The site on this Rhodospirillales response regulatory domain-containing protein posed a mixed chemical problem: exposed hydrophobic side chains lay among acidic and basic ones, so a nanobody had to cover the former without stranding the latter. Nothing was measured in a lab; every structure and outcome here was computed.

Target: MLPDQKSEPVPVLQHVLLVEDEVLIRALLAEELRSAGLVVVEAATADEAWAYLEAGGQADLVFSDVTMPGSMNGVELVQRVKTVFPRIKTIITSGNPGPANISSIATFLQKPYRLAEAARKTLTCLREPE

Starting nanobody, numbered sequentially rather than by an antibody scheme: QVQLVESGGGLVQAGGSLRLSCAASGYDFDDYVEGWYRQAPGKERELVAGIIVGSDRTYYADSVKGRFTISRDNAKNTVYLQMNSLKPEDTAVYYCAALSLWQQIKKYWGQGTQVTVSS

Predicted starting complex, target first:
């Protein structure tokens, strides 16, 4: 066997479910993620995000704020995702320290953050093994 | 104190161009996002274009892609919306907005500037 060249992995389009109620932040973060080569599905509430997943929507990672309008907050969303779709990776953001057990079910991103930092964190999280 | 002052609205014929300006003061630029919104009569205010201060990353609503350009002059702390190939459906009050990632509870708004596109 002569070739020992490392082959480059075939790019796989990865899907981020971005859950953010502030439309300006959601739109700009989605553009940052798309510019990094990700497919982005946007949801304004955790309820909307959950409905998307229940309907069989594709996601490799859920990126969610904690506090949003609706019947469900981002912590509840991430808990459900980890229970029902355990292969989906999760990032949660908050201005407060997260609940004590959040690190066991989600990567935590402390506010404030720059949107490029959030995109880099998302890429890092997607590349880590289970 | 955050202040946003818009200018550049007016009446223009379909196919024409306008440039809106929004002069901003009272905040550090490191952690802000800025955007242009519009509200047509009887409709909800909608995001038209956005920009991340310091990165030049932009967003455009599908209805304006290829026609509108958002840009920023950091030295003047001014955000612009260049509107080309205007259509009657672009008629609206246009608002500049700024939002700190620290203060996501509060979004700052300009006074609005009327853009009217005649057919």
């Amino acid at each position: 066997m002569l070739p020992d060249q490392k082959s480059e992995p075939v790019p796989v389009l990865q899907h981020v479910l971005l859950v953010e109620d502030e439309v300006l932040i959601r739109a700009l973060l989605a553009e940052e993620l798309r510019s990094a080569g990700l497919v982005v599905v946007e949801a304004a509430t955790a309820d909307e995000a959950w409905a998307y997943l229940e309907a069989g929507g594709q996601a490799d990672l859920v990126f969610s704020d904690v506090t949003m309008p609706g019947s469900m907050n981002g912590v509840e969303l991430v808990q459900r995702v980890k229970t029902v779709f355990p292969r989906i990776k999760t990032i949660i953001t908050s201005g407060n320290p997260g609940p004590a057990n959040i690190s066991s079910i989600a990567t935590f991103l402390q506010k404030p953050y720059r949107l490029a930092e959030a995109a880099r964190k998302t890429l890092t999280c997607l590349r880590e093994p289970e | 104190q955050v202040q946003l002052v818009e200018s550049g609205g007016g009446l223009v014929q379909a196919g024409g161009s306008l440039r809106l300006s929004c002069a901003a003061s009272g905040y550090d630029f490191d952690d802000y996002v800025e955007g242009w919104y519009r509200q047509a009569p009887g409709k909800e205010r909608e995001l038209v274009a956005g920009i991340i201060v310091g990165s030049d990353r932009t967003y455009y609503a599908d209805s304006v892609k290829g026609r509108f350009t958002i840009s920023r002059d950091n030295a003047k702390n001014t955000v612009y919306l260049q509107m080309n190939s205007l259509k009657p459906e672009d008629t609206a009050v246009y608002y500049c907005a700024a939002l700190s990632l620290w203060q996501q509870i509060k979004k700052y708004w300009g006074q609005g500037t009327q853009v009217t596109v005649s057919s």

Each candidate was built on the best design so far, the incumbent, which began as this starting nanobody.

## Candidate 1

G54->P + R57->K + W102->A was predicted to impair binding severely. No reliable pose emerged. In CDR2, R57 had formed a salt bridge with target E32 and a hydrogen bond with target S35, while G54 had no stable contact. CDR3's W102 had rested against target P112. Lost contacts or a stiffened loop could have been responsible.

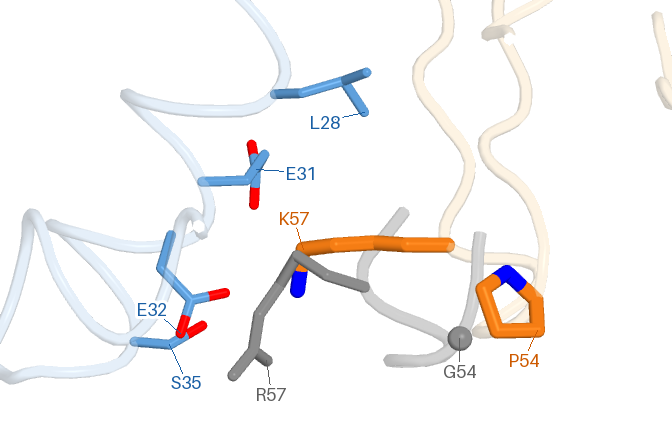
R57->K and G54->P near target L28, E31, E32 and S35, with old side chains gray, new ones orange and target residues blue. In every panel, a dashed line is a polar contact in that particular model; some don't hold up in repeat predictions, and the text doesn't count them.

## Candidate 2

In simulations, E34->D + K107->A was predicted to bind far less favorably than the incumbent. CDR1 position 34 only grazed target L24 with either acid. Alanine in CDR3 removed K107's salt bridge to target E22, the likelier cause, and a new contact between binder L99 and target L24 did not compensate.

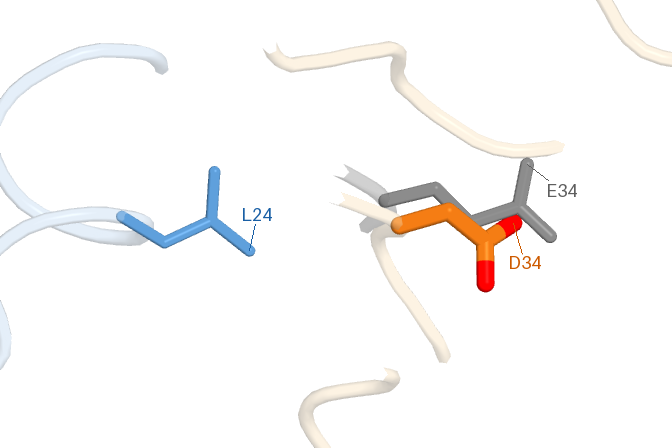
E34->D beside target L24.

## Candidate 3

The V33->T + G50->Y + W102->L variant was expected to bind much worse. Its placement was uncertain. CDR1's V33 had nestled against target L24 and L28, which CDR2's G50 only brushed. A hydroxyl beside those leucines, or a ring where glycine had left space, may have been unwelcome.

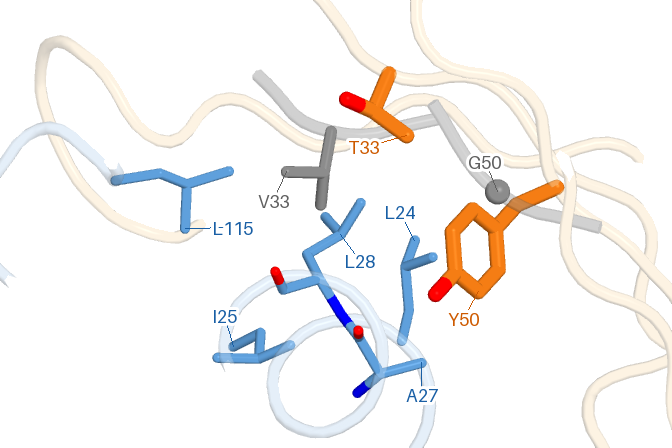
V33->T and G50->Y near target L24, I25, A27, L28 and L115.

## Candidate 4

Versus the incumbent, R57->Y + L99->V + W102->L was predicted to bind far worse. Tyrosine lay against target E32 and S35 but lost arginine's salt bridge and hydrogen bond. In CDR3, V99 touched target L24 and I25 instead of E22 and I25, and L102 still met target P112. Losing the charge pair seemed the most plausible cause.

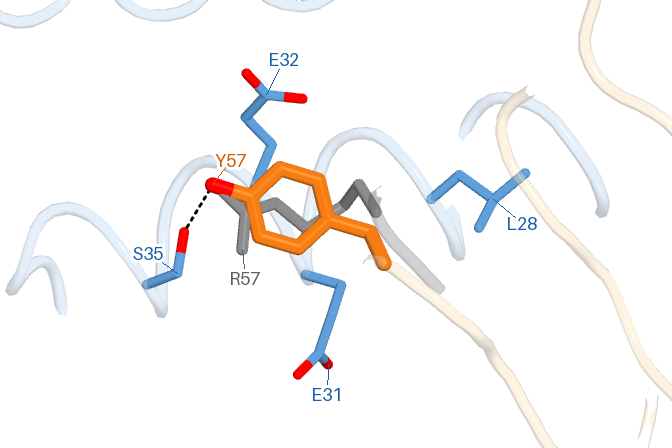
R57->Y near target L28, E31, E32 and S35.

## Candidate 5

Under I51->M + R57->H + Q104->Y, the modelled interaction was disfavored. Shorter, mostly neutral histidine hydrogen-bonded to target E32 without a salt bridge, and both it and binder Y59 lost hold of target E31. In CDR3, Y104 kept Q104's contact with target K111 but not its hydrogen bond. CDR2 position 51 remained peripheral.

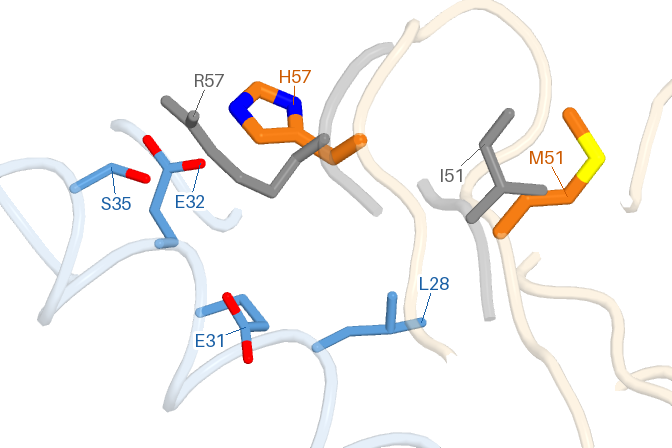
R57->H and I51->M near target L28, E31, E32 and S35.

## Candidate 6

With D31->I + L99->P, binding was expected to decrease. Isoleucine gave up CDR1's salt bridge to target R114, and proline traded target I25 for L24. Either loss could have outweighed a new hydrogen bond from framework Y37 to target E22.

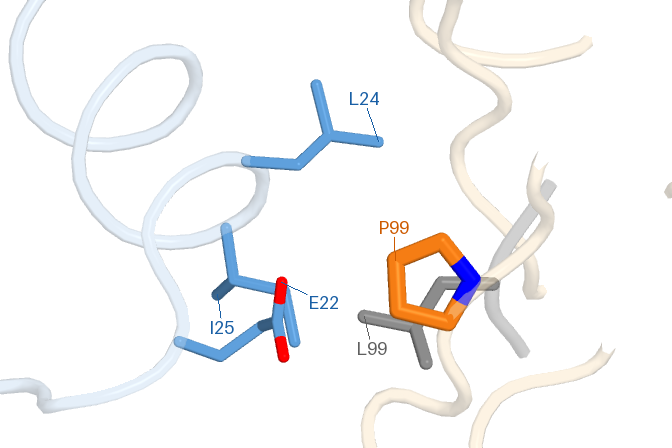
L99->P near target E22, L24 and I25.

## Candidate 7

D30->S + G35->E, both in CDR1, greatly weakened the predicted binding. The complex could not be modelled convincingly. D30's hydrogen bond to target R114 had involved backbone, which serine might have preserved. G35 had skimmed target L24, so a bulky acid near that leucine was the stronger suspect.

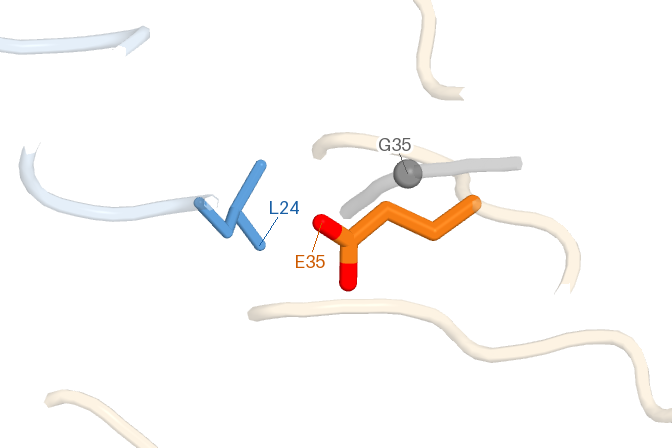
G35->E beside target L24.

## Candidate 8

The R57->K + Q104->S variant was computed to bind less favorably than the incumbent. Lysine kept the salt bridge to target E32 but lost target E31 and S35, suggesting that charge alone could not substitute for arginine's broad guanidinium group. Serine also dropped the hydrogen bond to target K111, so the blame could not be apportioned.

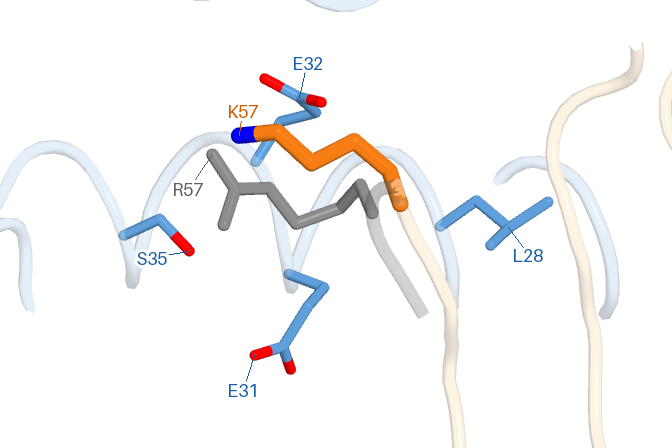
R57->K near target L28, E31, E32 and S35.

## Candidate 9

V33->A + R57->K + W102->E was expected to bind far worse. Alanine reached target L24 but no longer L28, lysine again held only target E32, and glutamate scarcely met target P112. Nonpolar coverage thus shrank at two spots, plausibly compounding the loss at position 57.

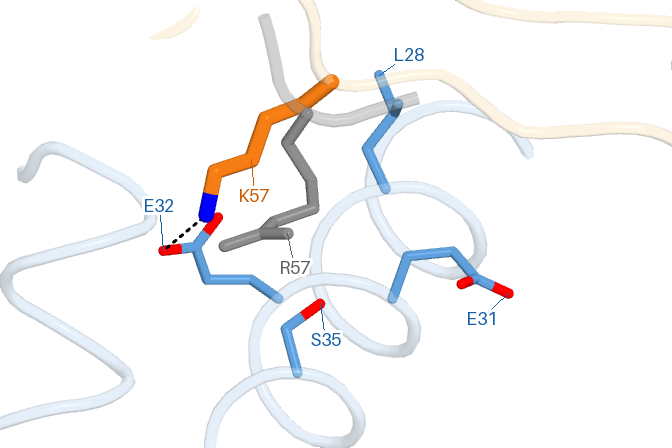
R57->K near target L28, E31, E32 and S35.

## Candidate 10

Against the incumbent, D31->N + G50->R + L101->M was computed to bind much worse. No dependable pose was found. Asparagine removed the charge paired with target R114, and arginine put bulk and charge near the target's leucines. CDR3's L101 had only grazed target I25 and Y113.

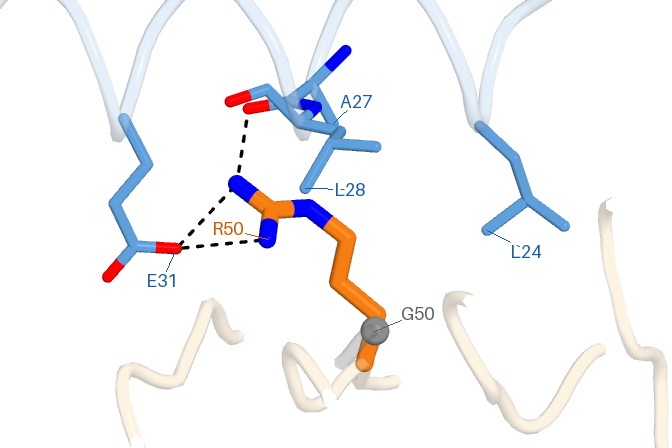
G50->R near target L24, A27, L28 and E31.

## Candidate 11

Under G35->S + G50->P, the predicted interaction was strongly disfavored. The binder found no clear placement. Both glycines had lain close to target L24 with little contact, so their value was presumably the room they left or the backbone shapes they allowed.

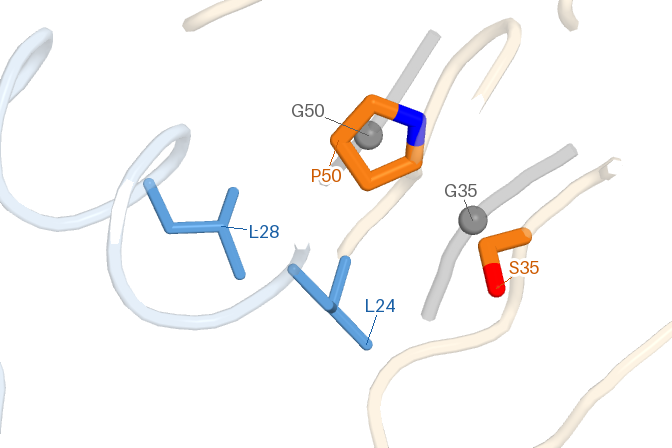
G50->P and G35->S near target L24 and L28.

## Candidate 12

With E34->D + G50->P + Q104->N, binding was expected to fall sharply. The pose was again unresolved. Shortening Q104 may have cost its hydrogen bond to target K111, but proline at 50, shared with the previous candidate, looked more disruptive.

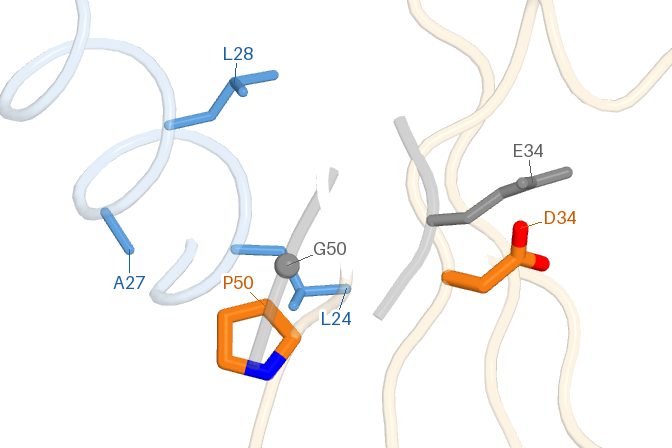
G50->P and E34->D near target L24, A27 and L28.

## Candidate 13

D30->L + D31->G + G50->L badly impaired the modelled binding. No trustworthy complex resulted. Both CDR1 acids near target R114 were gone, and even leucine, a chemical match for target L24 and L28, may not have fitted at position 50.

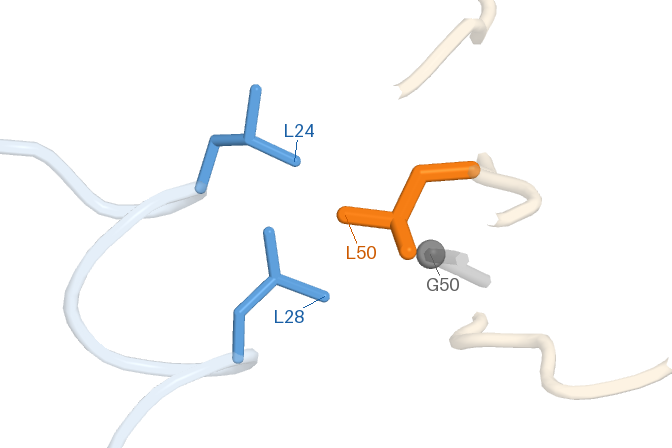
G50->L near target L24 and L28.

## Candidate 14

In simulations, I52->T + W102->L was predicted to bind more favorably than the incumbent. CDR2's smaller, more polar T52 kept target L28 but lost L115, while L102 retained target P112. These contacts did not explain the gain, and neither replacement was tested alone. Both were carried forward into the new incumbent.

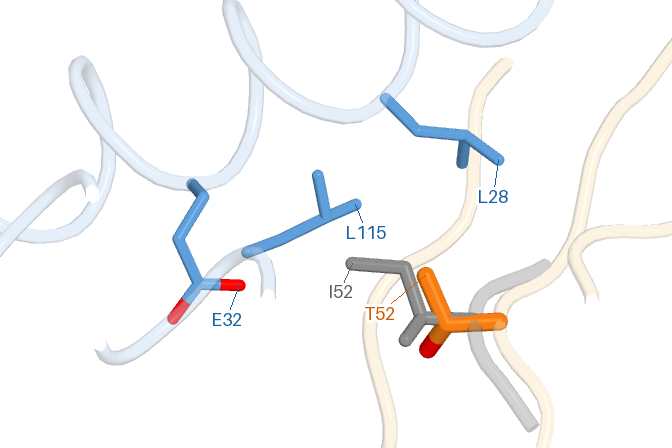
I52->T near target L28, E32 and L115.

## Candidate 15

Built on that design, D56->N + L99->V + Q104->K was expected to bind better. Q104 had by then only brushed target K111. Lysine instead formed salt bridges with target E20, D21 and D65 and lay along E22 and I25. Pairing with that acidic cluster plausibly outweighed the nearby like charge of target K111, though it was not tested separately.

V99 added target L24 to E22 and I25, L102 gained target K111, and CDR2 position 56 still had no lasting contact. Binder D30 lost its backbone hydrogen bond to target R114. All three replacements were kept. With V99 and L102 now both in an improved design, R57->Y looked more clearly like candidate 4's problem.

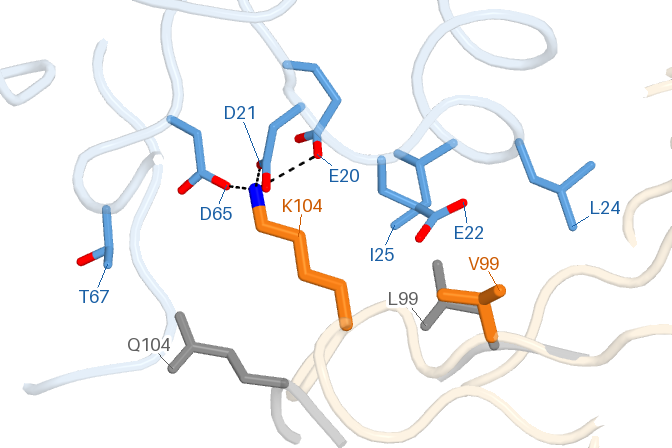
Q104->K and L99->V near target E20, D21, E22, D65 and I25, with the old binder laid onto the new pose.

## What the predictions favored

The best design was candidate 15, carrying I52->T + D56->N + L99->V + W102->L + Q104->K. It had a confidently modelled interface and was predicted to bind better than the start.

Final nanobody: QVQLVESGGGLVQAGGSLRLSCAASGYDFDDYVEGWYRQAPGKERELVAGITVGSNRTYYADSVKGRFTISRDNAKNTVYLQMNSLKPEDTAVYYCAAVSLLQKIKKYWGQGTQVTVSS

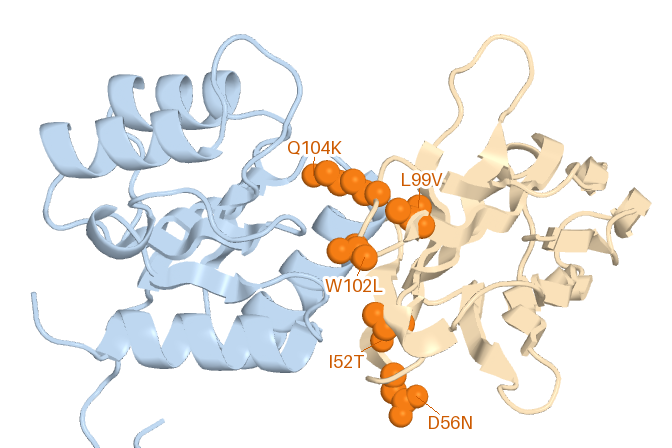
The final complex, with the target pale blue, the binder pale orange and side chains that differ from the start as orange spheres.

The predictions favored a close-fitting nonpolar center. Binder V33, V99, L101 and framework Y37 and L47 covered target V23, L24, I25 and L28. Binder T52 met target L28 and, in the final model, L115, while Y59 lay against target A27 and E31. Leucine sufficed at 102, beside target P112.

Around that center, they favored complementary charges: binder R57 for target E32 and S35, K104 for the target's E20, D21 and D65 cluster, K107 for target E22, and a CDR1 acid for target R114 (initially D31, finally D30).

Although replacements always came in groups, the pattern argued against breaking those charge pairs, replacing R57 even with lysine, or making V33 smaller or polar. It argued most strongly for keeping binder G35 and G50, since every candidate that altered either lost a reliable pose.